User: The target is the ATP synthase epsilon chain from Actinomycetes, and the binder is a nanobody; residues are numbered sequentially along each chain.
Target sequence: MALTVQIVGPDRTLWSGDAASVSVPAADGVLGILPGRQPVLAVLRPGKVTISQSGGASESVDIQGGFVSFDDDDVMIVVDEQDERRADNAEAAVEH
Starting nanobody: QVQLAESGGGLVQAGGSLRLSCAASGRISDFFFMGWFRQAPGKERDFVAGITISSDKTYYADSVKGRFTITRDNYKNTLYLQMDSLKPEDTAVYYCKGIKATDGGIQPTSVWGQGTLVTVSS

Co-folded model of the target and the binder:
């Protein structure tokens, strides 16, 4: 089972796809989101959103704030302004 | 228990326009965020456009920016999606979603409409 993830800014989608897990910089600390987790709505502080795949690859998106909404295995992260995207941040060798 | 009902879908030629409406059974000012999503056959439900209700900030997917416009009318408790310059790849069932925080603001309640079909012929 996988998460459907979208990270959206005012002008564009910053990241979209499936993921095994997502970590977000919530006000209380890093919040981990896995399939089947209870619904959550949280305000995000500056930090990294980390998107992890089942094969071990991960990507991150730096954000300056926003919120996350999670339910029904759908993760939607809405960011306040366009952040620099780390499109080349693949940590593990994953063929797809 | 607020309900959302979409309307305005239908068949349209490529290059045409449609306006979707999402009528709420309660006040949309009670939502934190509202948006439009779409699901094409065999695909996952994708984000289209959204708006934060308190700040009126708008958000668009790359594929629709410049062609679609999200608006709302708090008086009529209705969210709109104006779709211009429609393309065959815009064919999908379009869903309205609202996100309310529950009493302490910790757990969301997501509300979905039933969906309205948009078909764009080439």
């Amino acid at each position: 089972m996988a998460l459907t993830v979208q990270i959206v800014g005012p002008d564009r989608t910053l990241w979209s796809g499936d993921a095994a897990s997502v970590s977000v910089p919530a006000a209380d600390g890093v919040l981990g989101i896995l399939p089947g987790r209870q619904p959550v709505l949280a305000v995000l502080r500056p930090g990294k959103v980390t998107i992890s795949q089942s094969g071990g690859a991960s990507e991150s998106v730096d954000i300056q704030g926003g919120f996350v909404s999670f339910d029904d295995d759908d993760v939607m992260i809405v960011v306040d302004e366009q952040d620099e995207r780390r499109a080349d941040n693949a940590e593990a060798a994953v063929e797809h | 228990q607020v309900q959302l009902a979409e309307s305005g879908g239908g068949l349209v030629q490529a290059g045409g326009s449609l306006r979707l409406s999402c009528a709420a059974s309660g006040r949309i000012s009670d939502f934190f965020f509202m948006g439009w999503f779409r699901q094409a056959p065999g695909k996952e439900r994708d984000f289209v456009a959204g708006i934060t209700i308190s700040s009126d900030k708008t958000y668009y997917a790359d594929s629709v920016k410049g062609r679609f416009t999200i608006t709302r009318d708090n008086y009529k408790n209705t969210l709109y999606l104006q779709m211009d310059s429609l393309k065959p790849e815009d064919t999908a069932v379009y869903y309205c979603k609202g996100i309310k925080a529950t009493d302490g603001g910790i757990q969301p309640t997501s509300v979905w409409g039933q969906g309205t079909l948009v078909t764009v012929s080439s």
Structures and binding effects alike are computed, the effects coming from a structure prediction model's scoring of the interface, and nothing here has been measured. To begin, how does p.Phe32Val look for binding?

Expert: Promising: binding is predicted to improve, so the mutation is carried forward. Residue 32 is in the nanobody's first loop, CDR1. Phe32 lies against the target's Leu41 and Phe67; the smaller Val32 keeps Phe67 but gives up Leu41. Elsewhere, the binder's Lys65 gains a salt bridge with the target's Asp11, and Ile99 in CDR3 trades Leu41 for Ser69. That new charge pairing may account for part of the gain, though the contacts don't settle it.

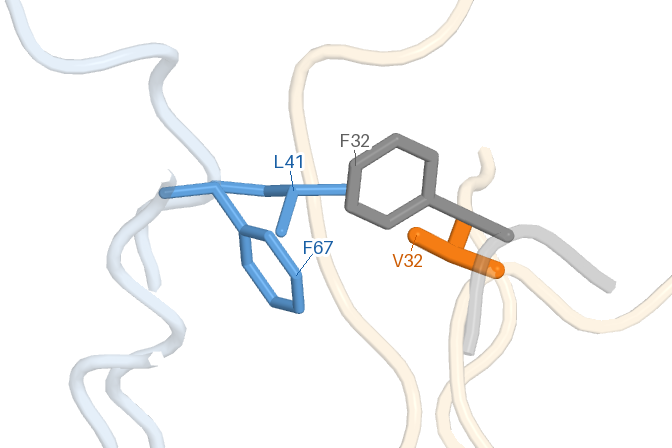
p.Phe32Val in close-up, with the old side chain in gray, the new one in orange and target residues Leu41 and Phe67 in blue. These views use one predicted model apiece and draw its polar contacts as dashes; the description keeps to bonds found in a majority of the models.

User: The working design now has Val32. Next door in CDR1, is the p.Phe33Tyr variant worth pursuing for binding?

Expert: No, it is predicted to bind far worse, so Phe33 stays. In the working design, Phe33 sits among the target's Phe67, Met76 and Val78, an entirely apolar set of neighbors. With Tyr33, the model no longer settles on a reliable placement for the nanobody. Tyrosine keeps the aromatic ring but adds a hydroxyl, and a likely reason for the drop is that this polar group is poorly suited to such greasy surroundings.

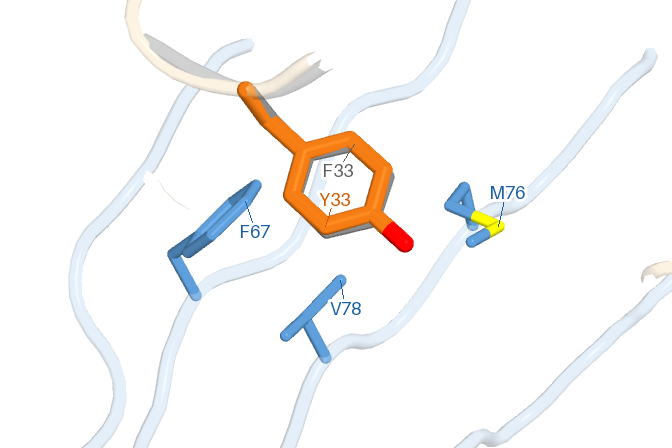
p.Phe33Tyr, laid onto the earlier design's pose, with target residues Phe67, Met76 and Val78.

User: Moving to the second loop, CDR2, explain what p.Tyr59Met does to the binding of the binder.

Expert: It is expected to impair binding severely, and the working design keeps Tyr59. That tyrosine lies across the target's Val8, Gly9, Pro10 and Val78. Methionine is also fairly large and apolar, yet the model finds no dependable docking with it. The inference is that a flexible, greasy chain doesn't replace the broad, flat aromatic ring here.

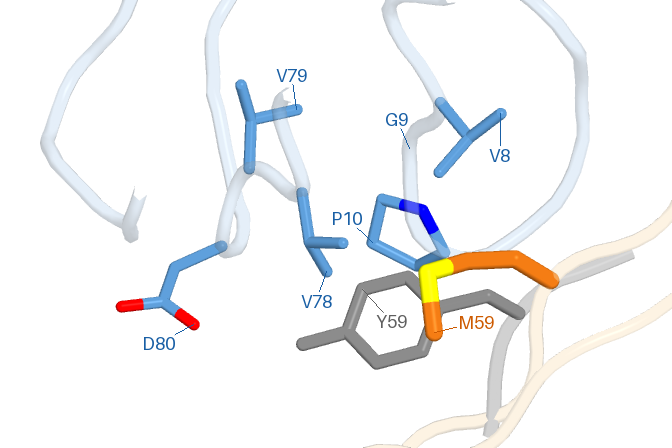
p.Tyr59Met, with target residues Val8, Gly9, Pro10, Val78, Val79 and Asp80.

User: Now CDR3: does the p.Pro108Gly variant still hold onto the target as well as before?

Expert: No, by prediction it holds on far less well, and Pro108 remains in place. Pro108 rests against the target's Pro39, Val40 and Leu41. Glycine has no side chain to offer those residues, and the modelled complex loses its well-defined arrangement. Loss of that apolar contact is the simplest explanation; glycine's extra backbone freedom could also contribute.

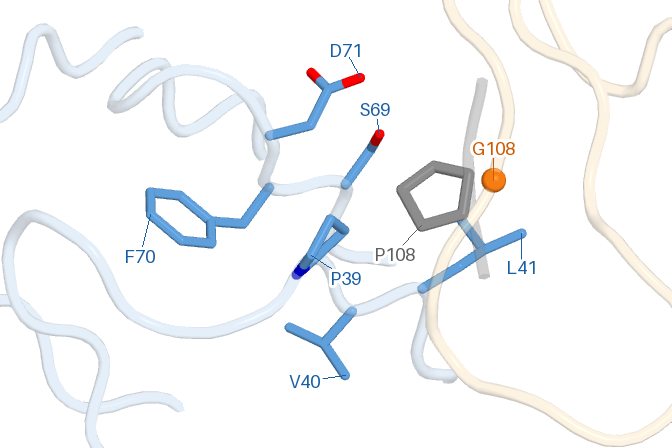
p.Pro108Gly, laid onto the earlier design's pose, with target residues Pro39, Val40, Leu41, Ser69, Phe70 and Asp71.

User: Would you be so kind as to tell me whether the p.Ala101Ser variant of this binder binds the target more tightly or more loosely than the working design does?

Expert: More loosely, according to the prediction, so Ala101 is retained. The decline is plain rather than drastic. Ala101, in CDR3, makes only marginal contact with the target's Leu41, and after the change to serine the binding pose is no longer well determined. Serine's hydroxyl may be slightly unwelcome beside a leucine, but so small a contact doesn't really explain the result.

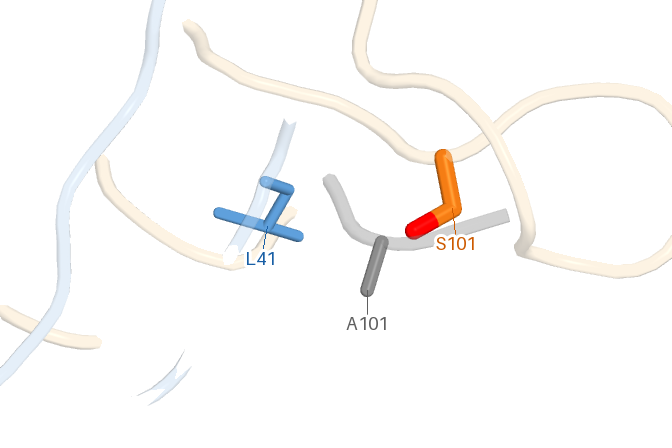
p.Ala101Ser, with target residue Leu41.

User: Back to position 59 in CDR2. Quick sanity check on p.Tyr59Val: gain, loss, or wash?

Expert: Loss, and a large one by prediction; the working design still has Tyr59. The tyrosine covers the target's Val8, Gly9, Pro10 and Val78, whereas valine is much shorter. The model again can't place the binder with confidence. Valine is apolar enough for these neighbors, so the probable shortfall is size and the missing aromatic ring.

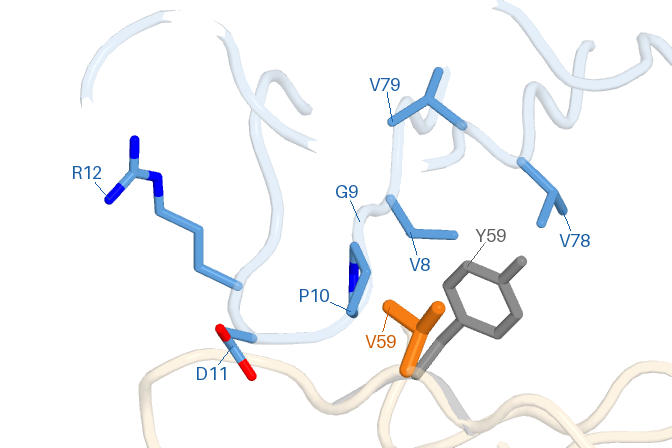
p.Tyr59Val, laid onto the earlier design's pose, with target residues Val8, Gly9, Pro10, Asp11, Arg12, Val78 and Val79.

User: At the same position, how does p.Tyr59Asp look for binding?

Expert: Poor; binding is predicted to deteriorate sharply, and the mutation is dropped. Aspartate is small and normally negatively charged, while the surface under Tyr59 is formed by Val8, Gly9, Pro10 and Val78 of the target. No trustworthy pose emerges. The likely cause is that a charged group gains little from these largely apolar residues while the ring's coverage is lost.

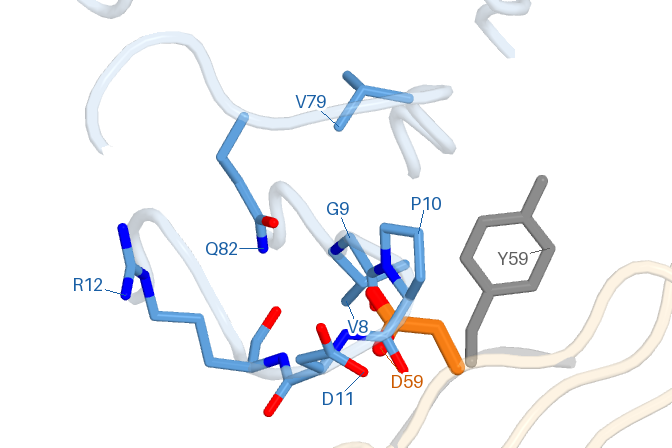
p.Tyr59Asp, laid onto the earlier design's pose, with target residues Val8, Gly9, Pro10, Asp11, Arg12, Val79 and Gln82.

User: Two CDR3 mutations together now: is the p.Gln107Thr/p.Pro108Ala variant worth pursuing for binding?

Expert: Yes, it is predicted to bind better, and both mutations join the working design. Gln107 has only slight contact with the target's Pro39 and Leu41, while Thr107 sits firmly against Pro39. Pro108 touches Pro39, Val40 and Leu41; Ala108 instead meets Leu41 and Ser69. The more compact pair may let this stretch of CDR3 fit more closely, but since the two changes arrive together, neither can be credited on its own.

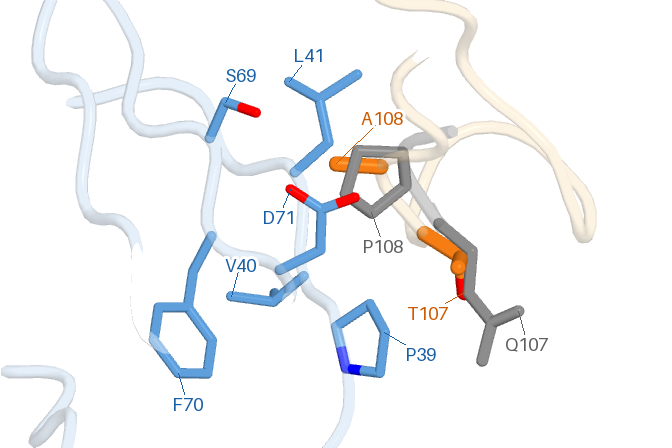
p.Gln107Thr/p.Pro108Ala, with target residues Pro39, Val40, Leu41, Ser69, Phe70 and Asp71.

User: With Val32, Thr107 and Ala108 in the working design, explain what p.Tyr59Leu does to the binding of the binder.

Expert: It is predicted to impair binding badly, so Tyr59 stays. In the current model, Tyr59 still covers Val8, Gly9, Pro10 and Val78, and its side chain also hydrogen-bonds to the backbone of the target's Val79. Leucine is apolar but has neither the aromatic ring nor a hydroxyl, and the model loses a clear docking solution. Both missing features plausibly matter.

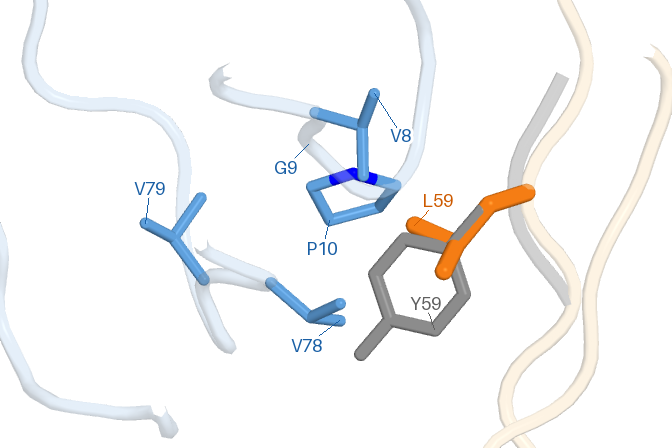
p.Tyr59Leu, with target residues Val8, Gly9, Pro10, Val78 and Val79.

User: Does the p.Thr58Leu/p.Tyr59Glu variant still hold onto the target as well as before?

Expert: No, it is expected to hold on far less well, and neither mutation is kept. Thr58, also in CDR2, only grazes the target's Pro10. Tyr59 has much more to lose: its contacts with Val8, Gly9, Pro10 and Val78, and its hydrogen bond to Val79's backbone. The placement becomes unreliable with the pair. A charged glutamate in place of the ring is a likely contributor, but the share due to Leu58 can't be separated.

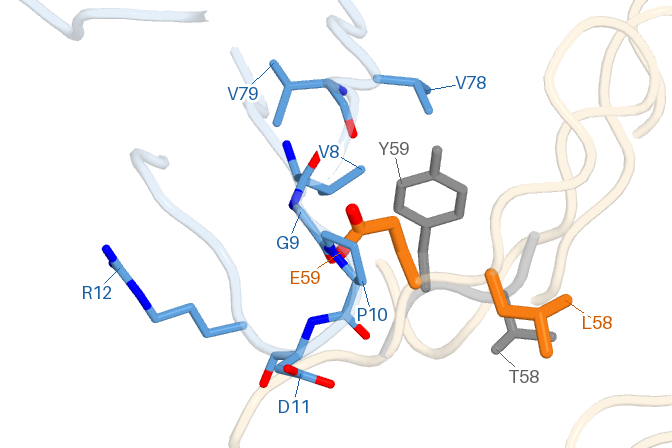
p.Thr58Leu/p.Tyr59Glu, laid onto the earlier design's pose, with target residues Val8, Gly9, Pro10, Asp11, Arg12, Val78 and Val79.

User: Would you be so kind as to tell me whether the p.Ala108Arg variant binds the target more tightly or more loosely than the working design does?

Expert: Much more loosely, the model predicts, so Ala108 is kept. Ala108 nestles against the target's Leu41 and Ser69. Arginine brings a long, positively charged side chain, and although the target has acidic residues in the wider area, no convincing pose results. Its bulk probably doesn't fit where a small residue sits.

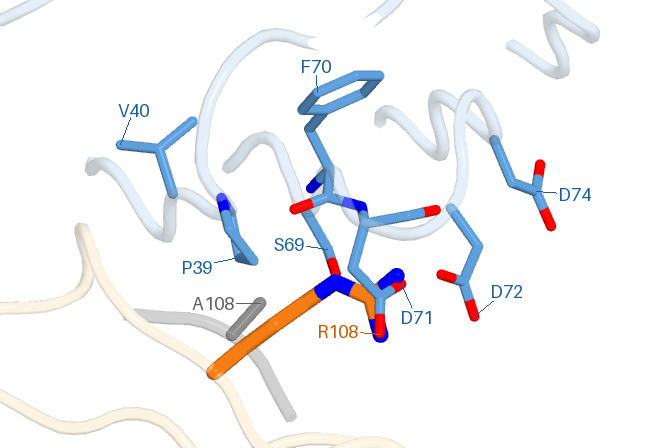
p.Ala108Arg, laid onto the earlier design's pose, with target residues Pro39, Val40, Ser69, Phe70, Asp71, Asp72 and Asp74.

User: Quick sanity check on p.Ile106Pro/p.Ala108Pro: gain, loss, or wash?

Expert: Loss, and predicted to be a large one; the working design is unchanged. Ile106 in CDR3 forms a backbone-to-backbone hydrogen bond with the target's Leu41, and Ala108 lies against Leu41 and Ser69. With both prolines, the model has no secure placement. Proline restricts the backbone and its hydrogen bonding, so disruption at 106 is a reasonable suspicion, but the pair doesn't show which proline does the damage.

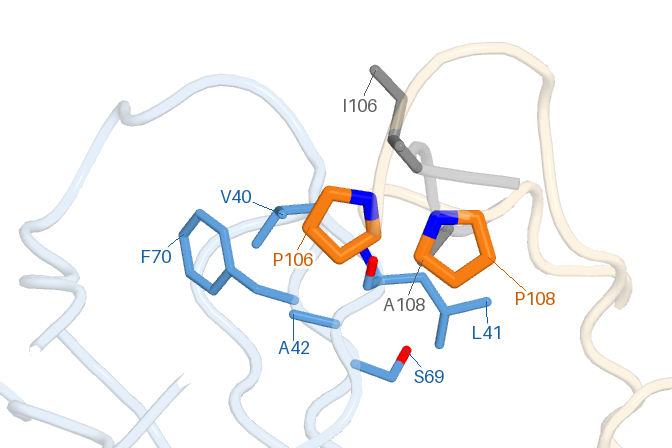
p.Ile106Pro/p.Ala108Pro, laid onto the earlier design's pose, with target residues Val40, Leu41, Ala42, Ser69 and Phe70.

User: Returning to CDR1, how does p.Phe33Arg look for binding?

Expert: Poor; binding is predicted to fall steeply, and Phe33 remains. The phenylalanine is still surrounded by the target's Phe67, Met76 and Val78. Arginine puts a positive charge among these apolar side chains, and the docking becomes uncertain. That mismatch in polarity is the likely problem, in keeping with the poor forecast for tyrosine here.

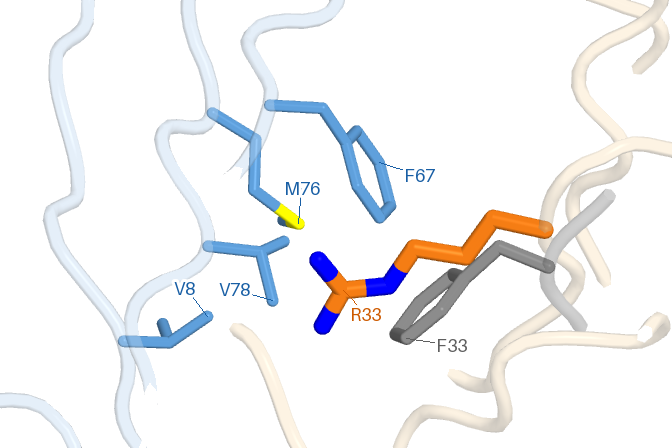
p.Phe33Arg, with target residues Val8, Phe67, Met76 and Val78.

User: Is the p.Phe33Leu/p.Lys97Asn variant worth pursuing for binding?

Expert: No, it is predicted to bind far worse, and both original residues stay. Phe33 contacts Phe67, Met76 and Val78, while Lys97, in CDR3, comes only marginally near the target's Asp74 in this model. Leucine remains apolar but lacks the ring; asparagine removes lysine's positive charge near an acidic residue. Either loss could contribute to the missing stable pose, and the pair can't tell them apart.

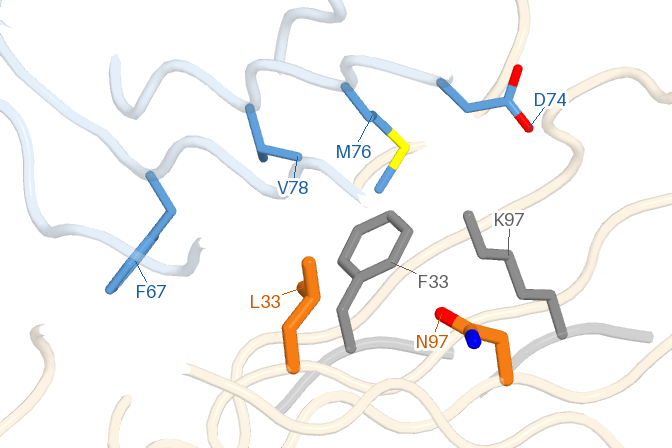
p.Phe33Leu/p.Lys97Asn, with target residues Phe67, Asp74, Met76 and Val78.

User: Explain what p.Thr52Arg/p.Tyr59Asn does to the binding of the binder.

Expert: It is predicted to impair binding strongly, so neither CDR2 mutation is adopted. Thr52 makes a glancing contact with the target's Phe67, whereas Tyr59 has its broad contact with Val8, Gly9, Pro10 and Val78 plus the hydrogen bond to Val79's backbone. The model can't dock the double variant reliably. Asparagine is polar but small and ringless, which probably hurts; what Arg52 adds to the loss is unknown.

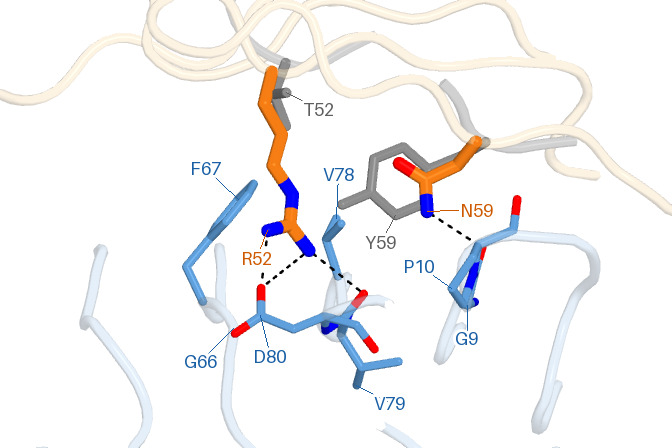
p.Thr52Arg/p.Tyr59Asn, with target residues Gly9, Pro10, Gly66, Phe67, Val78, Val79 and Asp80.

User: In CDR3 again, does the p.Ser110His variant still hold onto the target as well as before?

Expert: Yes, and even better, by prediction; His110 enters the working design. Ser110 reaches the target's Asp71 through a backbone hydrogen bond, which His110 keeps. The histidine also hydrogen-bonds to Ser69 and Asp74 and lies against Ser69, Phe70, Asp71 and Asp74. Nearby, the binder's Phe37 gains contact with Gln6 and Ile99 with Met76, while Ala108 loses Leu41. A larger, polar aromatic side chain that can carry positive charge plausibly suits this partly acidic patch.

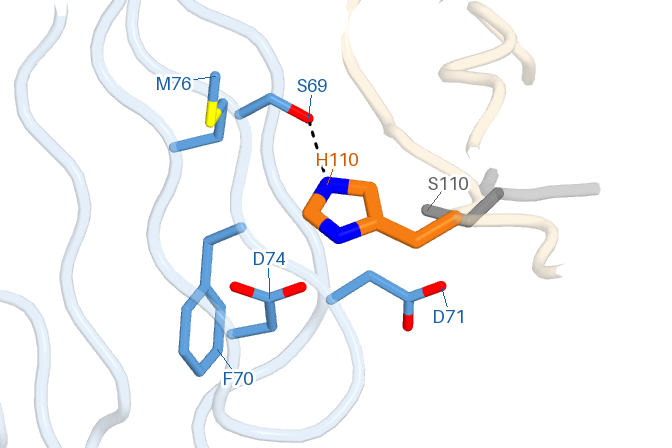
p.Ser110His, with target residues Ser69, Phe70, Asp71, Asp74 and Met76.

User: Which design comes out best overall?

Expert: The last working design, with Val32, Thr107, Ala108 and His110. It is predicted to bind far better than the starting nanobody, with a confidently modelled interface.
Final nanobody: QVQLAESGGGLVQAGGSLRLSCAASGRISDFVFMGWFRQAPGKERDFVAGITISSDKTYYADSVKGRFTITRDNYKNTLYLQMDSLKPEDTAVYYCKGIKATDGGITATHVWGQGTLVTVSS

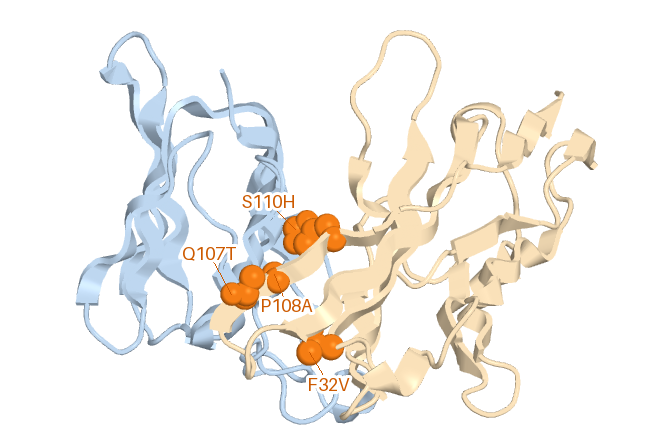
The whole final complex, with the target in pale blue, the binder in pale orange and the side chains that differ from the start as orange spheres.

User: What does this target want from a binder?

Expert: The predictions favor an apolar, aromatic core with polar and charged contacts around it. At position 33, they favor phenylalanine against Phe67, Met76 and Val78; tyrosine and arginine each do far worse, and leucine fails alongside a change at Lys97. Position 59 favors tyrosine, whose ring covers Val8, Gly9, Pro10 and Val78 while its side chain bonds to Val79's backbone. Methionine, valine, leucine and aspartate all fail there alone, as do glutamate and asparagine in pairs, so neither greasiness nor polarity alone is enough. The framework residues Phe37 and Phe47 extend the apolar contact to Met76.

In CDR3, position 108 favors a small side chain with some apolar surface: alanine does well beside Thr107, while glycine and arginine fail. Proline serves in the starting design, and its later failure comes together with Pro106, so it isn't clearly excluded. Ile106 matters at least through its backbone bond to Leu41, a reason to be wary of proline there. At 32, valine is favored over phenylalanine, and at 101, alanine over serine.

Around the edge, the target's acidic residues favor positive or hydrogen-bonding partners: Lys65 pairs with Asp11, Lys97 with Asp74, and His110 meets Ser69, Asp71 and Asp74. By the same logic, negative charge near them is best avoided; the binder's Glu44, close to Asp18, is a possible weak spot that none of these designs tests.